# Mutating a minibinder against a Parcubacteria rubredoxin-like protein

The target was a rubredoxin-like domain-containing protein from the Parcubacteria group.

Target sequence, possibly a single domain of the protein: MHKDYLDHISGNKCGTCGGDAPNWKCPKCGGVSDIFDPSHRQKCRFGAKYQAQCQKCGEAEEKCICEPVS

Starting minibinder: SLSPAAIQQIKTIIIDLLKDKGIEVPDNLDRVMTVIENLVRNGKSSEATALAAFELLIRIVKAKLGGRPPSSEDMRDIRNLARSIKKLIDRDLQ

In silico complex, binder last:
Amino acid sequence: MHKDYLDHISGNKCGTCGGDAPNWKCPKCGGVSDIFDPSHRQKCRFGAKYQAQCQKCGEAEEKCICEPVS
Amino acid sequence: SLSPAAIQQIKTIIIDLLKDKGIEVPDNLDRVMTVIENLVRNGKSSEATALAAFELLIRIVKAKLGGRPPSSEDMRDIRNLARSIKKLIDRDLQ
Repeated sequence: MHKDYLDHISGNKCGTCGGDAPNWKCPKCGGVSDIFDPSHRQKCRFGAKYQAQCQKCGEAEEKCICEPVS
Repeated sequence: SLSPAAIQQIKTIIIDLLKDKGIEVPDNLDRVMTVIENLVRNGKSSEATALAAFELLIRIVKAKLGGRPPSSEDMRDIRNLARSIKKLIDRDLQ
């Protein structure tokens, strides 16, 4: 059962702090997008994928240092 | 129903996901788009439509893997794609 994944379709959250993350950002090249672009990995000179962009700090989720929401 | 522009944007990101994972595009794209267009035509919410696309994309990836469960990375990619499908539908229906 994959209900945990399905419960998150309506809104995107930062994987680090749990805050809102409606857009995506590459942690390596800094590119941002309002739509997840799977082809970015092939375009990016670092070969990195888009990650959820934390709305509070503006960083890709792996770099987010925001205090976790509670 | 979805506009031609929204259909093309949704197709583009699905094509790019399938290519990224080495999955055959034409038949699998058609399967996913048929589900999306039918659910929107039948008045289903963007959330329900994206969920159906999410579930179908999981099955497509699992088939590529010989029945093995998708990796954590694959699941994140599919979830991110489904969220963007929802966003594109919402924009089109405003």

Nothing was measured in a laboratory, so every structure and outcome below is a computed prediction.

## Round 1: I13V + R91F

I13V + R91F caused a large predicted loss of binding. In helix 1 of the binder, Ile13 had rested against target Ile35, which the shorter valine only grazed. In helix 4, Arg91 had formed a salt bridge with target Asp34, whereas the uncharged phenylalanine found no stable partner. Neighboring binder residues also lost their packing against target Ile35 and Pro38. Either mutation could have been responsible, and the starting design remained the template.

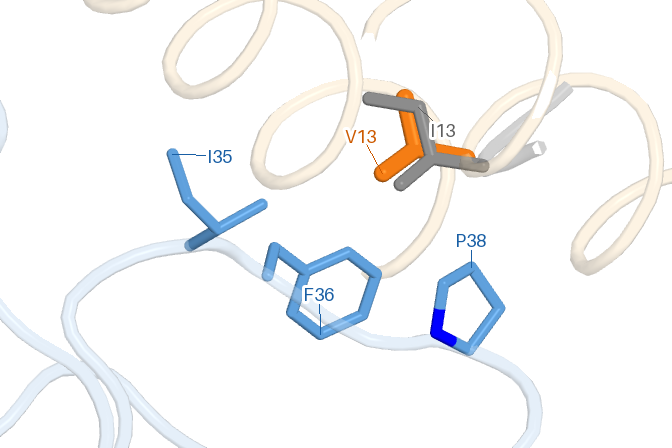
I13V beside target Ile35, Phe36 and Pro38, with the old side chain in gray, the new one in orange and target residues in blue. Only one of the repeated predictions is pictured each time, with dashes for its possible hydrogen bonds; the text counts only contacts that most of the models share.

## Round 2: R79K + A82V

Predicted binding was essentially unchanged by R79K + A82V. Both helix 4 residues had only brushed target Ile9. The lysine now lay against target Tyr5, while the valine made no lasting contact. Binder Phe54, Glu73 and Asp77 lost some packing, apparently at little net cost. Neither mutation was kept.

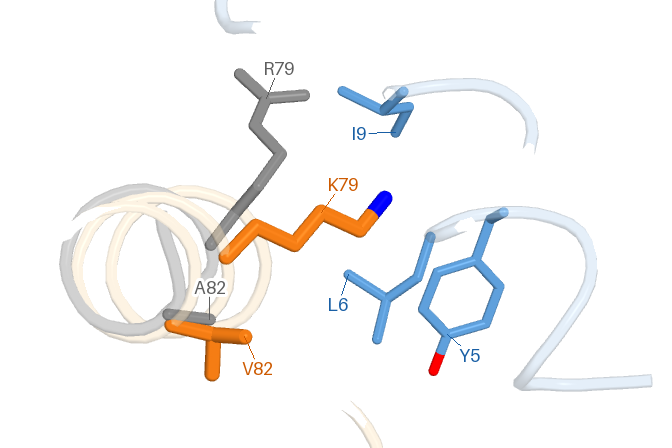
R79K + A82V with target Tyr5, Leu6 and Ile9.

## Round 3: E73L + N80A

With E73L + N80A, predicted affinity was much lower. In helix 4, leucine could not replace the salt bridge from binder Glu73 to target Lys49. Binder Asn80 had hydrogen-bonded to target Trp24 and touched both its ring and that of Phe36, but alanine reached only Phe36. Losing a charge pair and an aromatic contact together plausibly outweighed a new bridge from binder Arg76 to target Glu61. The template stood.

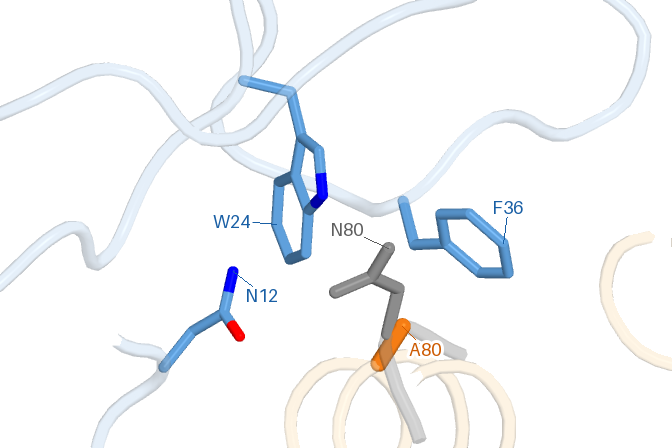
N80A with target Asn12, Trp24 and Phe36.

## Round 4: L17I + E47M

L17I + E47M was predicted to weaken binding. Isoleucine at binder position 17 sat against target Pro38, as leucine had. In helix 3, Glu47 had touched target Ser10, and methionine extended this contact to Leu6 and Ile9. A nonpolar side chain seemed suited to those neighbors, so the contacts did not explain the loss. Both mutations were dropped.

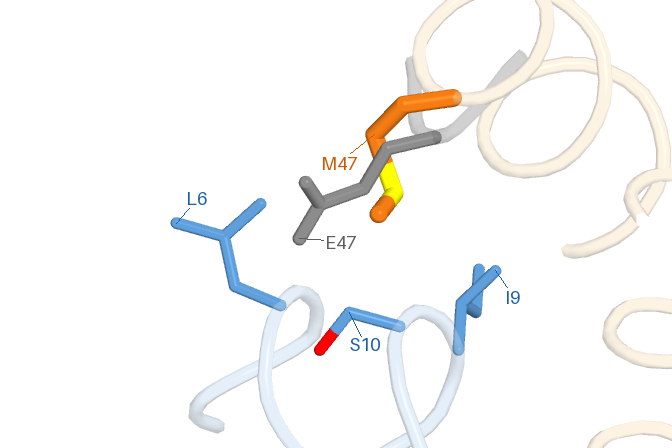
E47M with target Leu6, Ile9 and Ser10.

## Round 5: N80H + R91Q

A large predicted loss followed N80H + R91Q. Histidine at binder position 80 preserved the hydrogen bond to target Trp24 and the packing against Trp24 and Phe36. Neutral Gln91, however, gave up the salt bridge to target Asp34, and binder Lys87 slipped off target Ile35. This made position 91 the likelier culprit, though the pairing could not prove it. The template did not change.

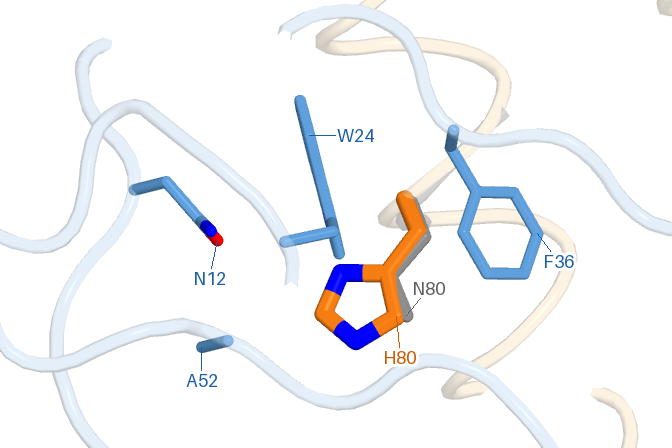
N80H with target Asn12, Trp24, Phe36 and Ala52.

## Round 6: D16G + E24P

D16G + E24P was predicted to strengthen binding. Binder Asp16, in helix 1, had pressed against target Pro38 and Ser39 while lying near the negative Asp37. Glycine hardly touched this surface but removed the like-charge pairing, a plausible source of the gain. Binder position 24 made no steady target contact before or after, although proline may have stiffened its loop.

Elsewhere, binder Asp77 gained packing against target Phe36, while Glu73 and Asp77 stopped packing against target Lys49 and Asn80 lost its hydrogen bond to target Trp24. Both mutations entered the new template.

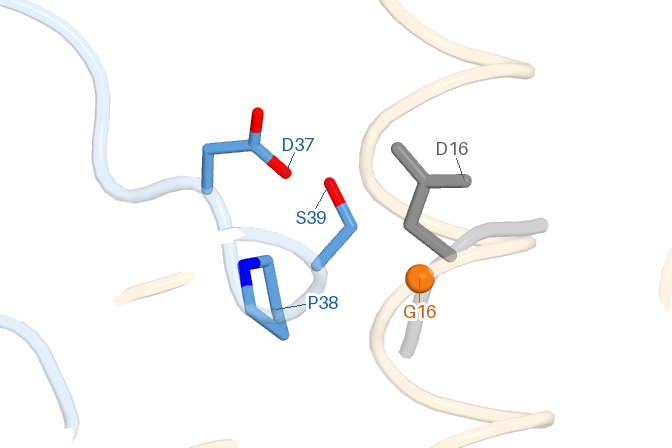
D16G with target Asp37, Pro38 and Ser39.

## Round 7: E47F + D77N

Predicted binding was reduced by E47F + D77N. In this template, binder Glu47 touched target Leu6, and phenylalanine added Ile9. In helix 4, Asn77 stayed against target Phe36 but lacked the charge that had paired Asp77 with target Lys49. The missing bridge may have mattered, and, as in round 4, more nonpolar contact at position 47 came without a net predicted gain. Neither mutation was retained.

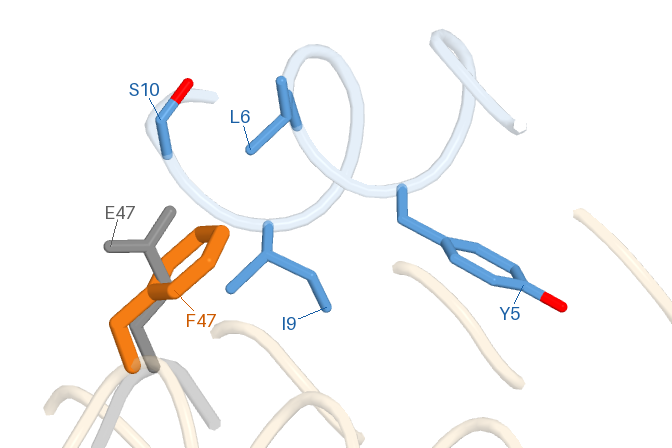
E47F with target Tyr5, Leu6, Ile9 and Ser10.

## Round 8: D77Q + L88V

D77Q + L88V was predicted to be very harmful. Like asparagine, glutamine at binder position 77 kept the contact with target Phe36 and forfeited the salt bridge to Lys49. Further along helix 4, Val88 still touched target Ile35, but valine is shorter than leucine and less comfortable in a helix. Both changes could have contributed, and the template stayed as it was.

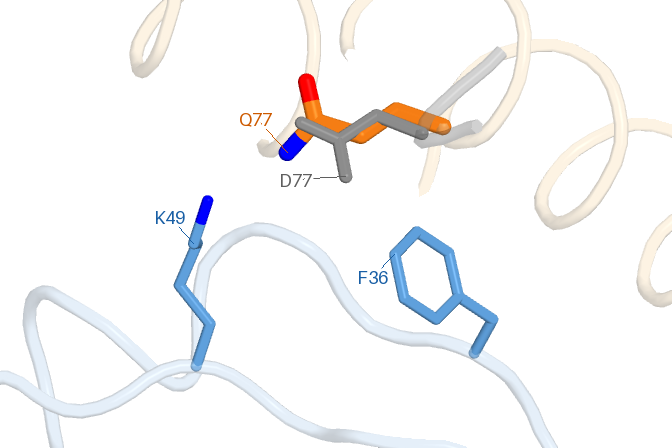
D77Q with target Phe36 and Lys49.

## Round 9: R76K + R79Q

R76K + R79Q made no real difference to predicted affinity. Binder Arg76 had lacked a steady partner, and lysine formed a salt bridge with target Glu61. One helical turn away, Gln79 still leaned on target His8 but lost the arginine's hydrogen bond to it. The effects may have canceled, or both may have been small. The pair was not adopted.

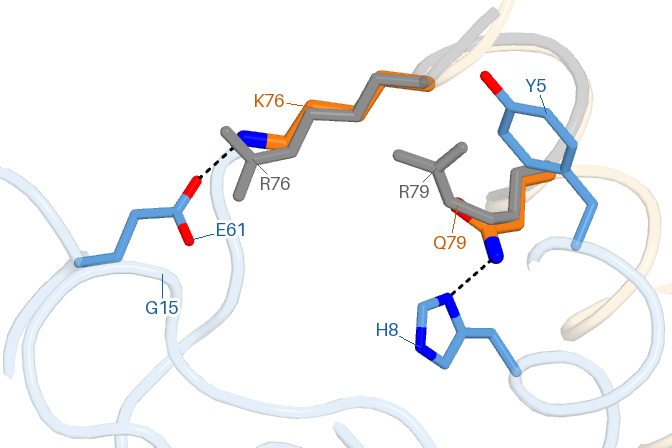
R76K + R79Q with target Tyr5, His8, Gly15 and Glu61.

## Round 10: I13Y + L81Y

Predicted affinity was far lower after I13Y + L81Y. Binder Ile13 had contacted target Ile35 and Asp37, while tyrosine contacted Ile35 and Phe36 and hydrogen-bonded to the Phe36 backbone. Binder Tyr81, in helix 4, added target Phe36 to the leucine's contact with Pro38. Yet binder Leu17 came off target Pro38 and Lys87 off target Ile35, suggesting that the bulky rings crowded a closely fitted patch. Both were discarded.

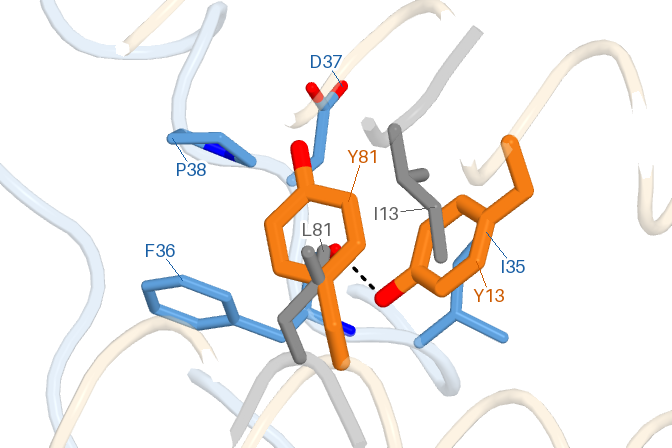
I13Y + L81Y with target Ile35, Phe36, Asp37 and Pro38.

## Round 11: A50K + R91Q

The outcome of A50K + R91Q was a predicted loss. Binder Ala50, in helix 3, had scarcely reached target Ile9, whereas lysine lay along Ile9 and Ser10 and hydrogen-bonded to the Ile9 backbone. Meanwhile, Gln91 again lost the bridge to target Asp34, and binder Ser84 stopped packing against target Ile35. The lysine's contacts apparently could not compensate, and the template was unaltered.

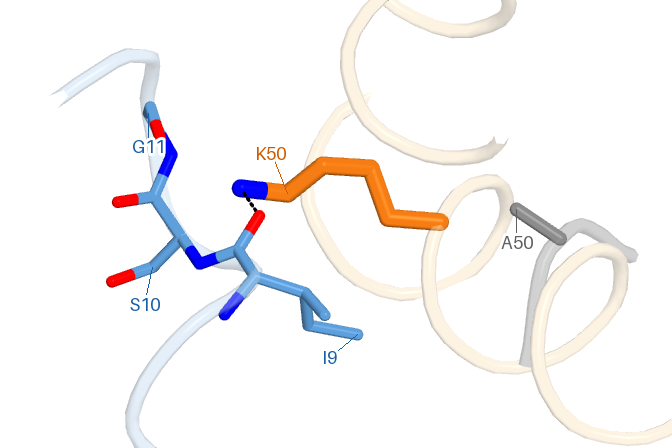
A50K with target Ile9, Ser10 and Gly11.

## Round 12: N80H + R83I

Predicted binding was improved by N80H + R83I. Binder His80 kept the asparagine's packing against target Trp24 and Phe36 and added hydrogen bonds to Asn12 and Trp24. In the next turn of helix 4, Ile83 retained the arginine's packing against target Ile9 and Asn12 but shed its hydrogen bonds to Asn12 and the backbone of His8 and Ser10. Binder Arg79 picked up hydrogen bonds to target Asn12 and the Gly11 backbone, and Leu81 gained contact with target Phe36.

Isoleucine may have supplied a compact nonpolar surface while its neighbors took over the polar bonding. N80H had also been part of round 5's large predicted loss, so the credit belonged to this combination, which became the template.

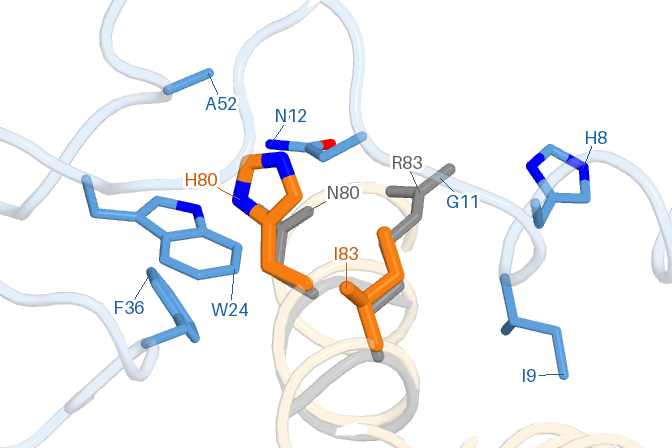
N80H + R83I with target His8, Ile9, Asn12, Trp24 and Phe36.

## Round 13: L56A + R76D

L56A + R76D was predicted to be harmless. Binder position 56, in helix 3, had no stable target contact as either residue. Reversing the charge at position 76 removed this template's salt bridge to target Glu61, and binder Arg79 lost hydrogen bonds to the backbone of target His8 and Gly11. Together with round 9, this suggested that the Glu61 bridge was dispensable. Neither mutation was carried forward.

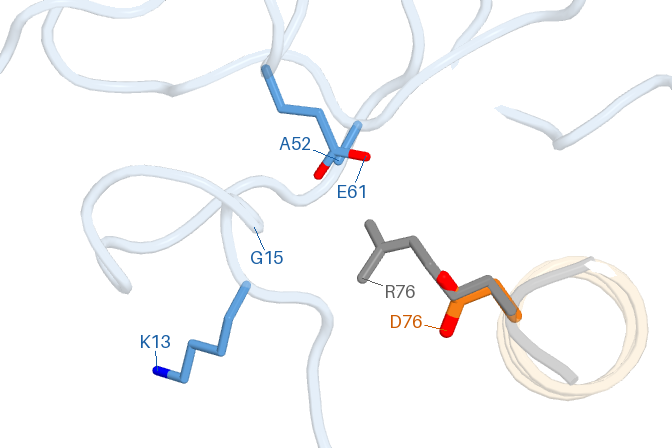
R76D with target Lys13, Gly15, Ala52 and Glu61.

## Round 14: D77W + H80V

D77W + H80V was predicted to weaken binding severely. Binder Asp77 had touched target Phe36 and paired with Lys49, while His80 had engaged target Asn12, Trp24 and Phe36. The mutant could not be placed on the target with confidence, so its contacts were unknown. Tryptophan lacks the charge and valine the hydrogen-bonding groups of the residues they replaced, which offered only a tentative explanation. The template was retained.

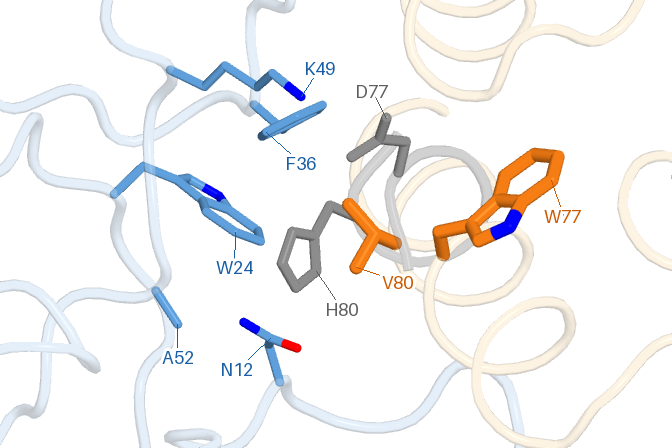
D77W + H80V with target Asn12, Trp24, Phe36 and Lys49.

## Round 15: F54I + E73D

Predicted affinity stayed about level with F54I + E73D. In helix 3, binder Phe54 had lain against target Tyr5 and His8, but isoleucine merely skimmed Leu6. Binder Glu73 had bridged to target Arg41 and Lys49, and the shorter aspartate kept only the Lys49 bridge. The ring and the longer reach therefore seemed optional, at least with the negative charge preserved. The pair was set aside.

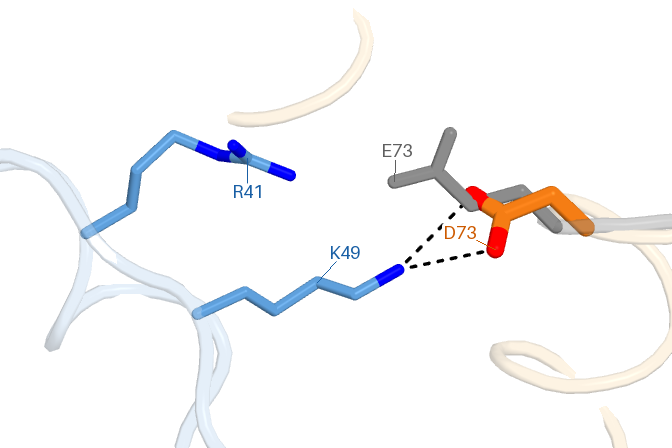
E73D with target Arg41 and Lys49.

## Round 16: L17A + L88Q

L17A + L88Q brought a steep predicted loss. Binder Ala17 still touched target Pro38, and Gln88 still touched target Ile35, so the contact pattern alone did not explain it. Alanine offers less nonpolar surface than leucine, and glutamine puts a polar amide beside a hydrocarbon side chain, so both contacts may have become poorer. The template kept its leucines.

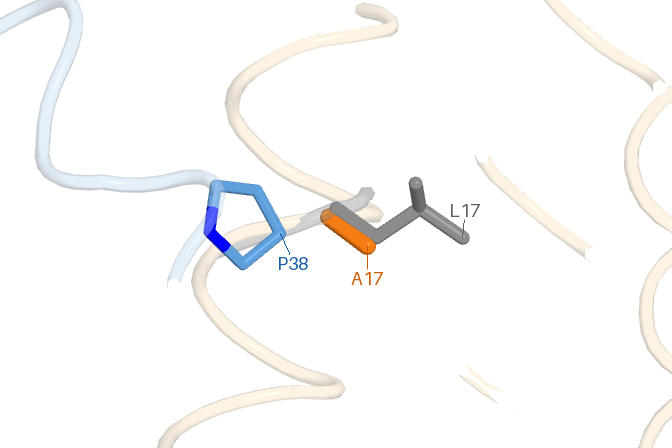
L17A with target Pro38.

## Round 17: H80V + K87T

For H80V + K87T, predicted binding was greatly reduced. Binder Val80 stayed against target Trp24 and Phe36 but could not hydrogen-bond to Asn12 or Trp24. Likewise, Thr87 stayed against target Ile35 but lost the long lysine's hydrogen bonds to the backbone of target Pro22 and Asp34. Binder Leu17 also left target Pro38. Packing apparently could not substitute for these polar links, although both branched residues might also have strained helix 4. Neither was kept.

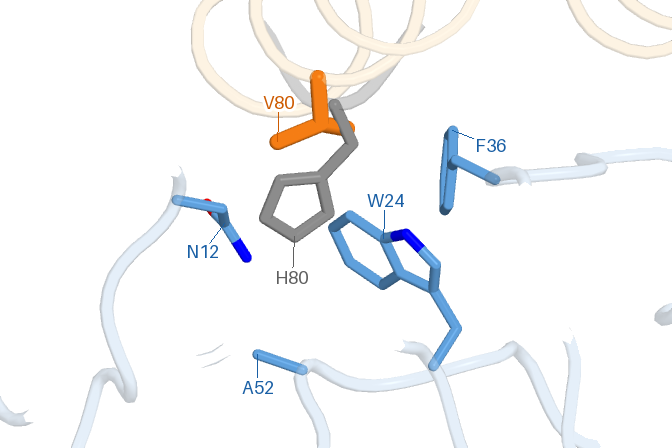
H80V with target Asn12, Trp24, Phe36 and Ala52.

## Round 18: A82V + R91D

A82V + R91D was predicted to be harmful. Binder Val82 settled against target Ile9, which alanine had only brushed. Asp91 lost the salt bridge to target Asp34, whose charge it now shared. Binder His80 also lost its hydrogen bond to target Trp24, and Asp77 its packing against target Phe36. Because A82V had been tolerated in round 2, albeit in another background, the charge reversal was the likelier cause. The template was left intact.

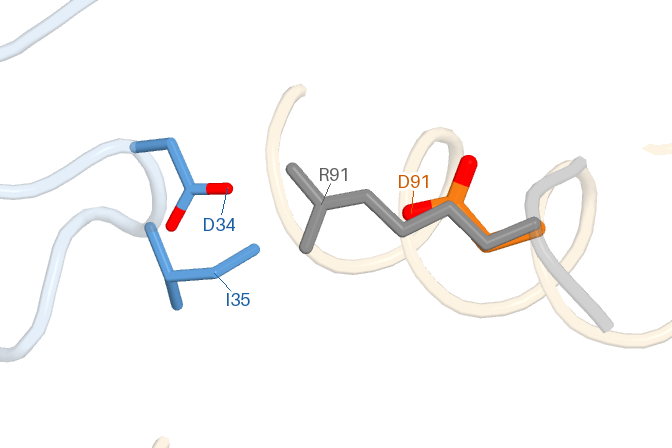
R91D with target Asp34 and Ile35.

## The best design

The best design was the template from round 12, carrying D16G + E24P + N80H + R83I. Its predicted affinity was much higher than that of the starting design, and its interface was modelled with confidence.

Final sequence: SLSPAAIQQIKTIIIGLLKDKGIPVPDNLDRVMTVIENLVRNGKSSEATALAAFELLIRIVKAKLGGRPPSSEDMRDIRHLAISIKKLIDRDLQ

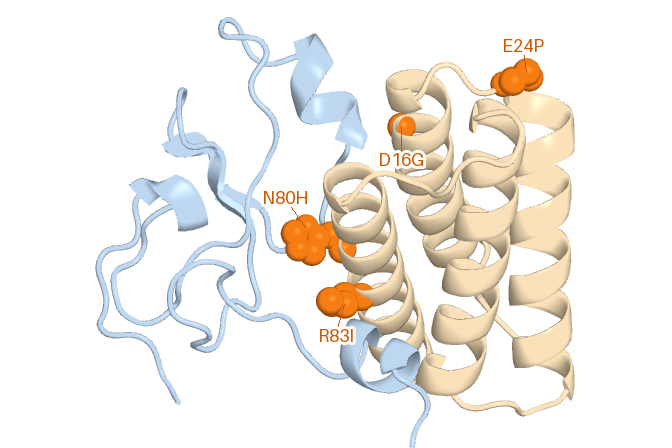
The final complex, with the target in pale blue, the binder in pale orange and side chains that differ from the start as orange spheres.

## What this target wants from a binder

Mutations always came in pairs, so preferences at single positions were inferred. The predictions favored medium-sized aliphatic side chains against target Ile35, Phe36 and Pro38, supplied by binder Ile13, Leu17, Leu81 and Leu88. Every round that shrank, enlarged, reshaped or added polarity to these residues gave a predicted loss.

Around that patch, the predictions favored matched charges: arginine at binder position 91 for target Asp34, and acidic residues at 73 and 77 for target Lys49. They also favored binder Lys87 reaching the target backbone, His80 packing and hydrogen-bonding at target Trp24 with Ile83 beside it, and Gly16, introduced with Pro24, in place of an acid near target Asp37. Binder positions 54, 56, 76 and 79 tolerated the mutations tried.

The predictions argued against neutralizing or reversing the charges at binder positions 73, 77 and 91, crowding the nonpolar patch with tyrosines, and putting alanine or valine at position 80. Nor did they favor adding contacts for their own sake, since extra reach toward target Ile9 from binder positions 47, 50 and 82 never came with a net predicted gain.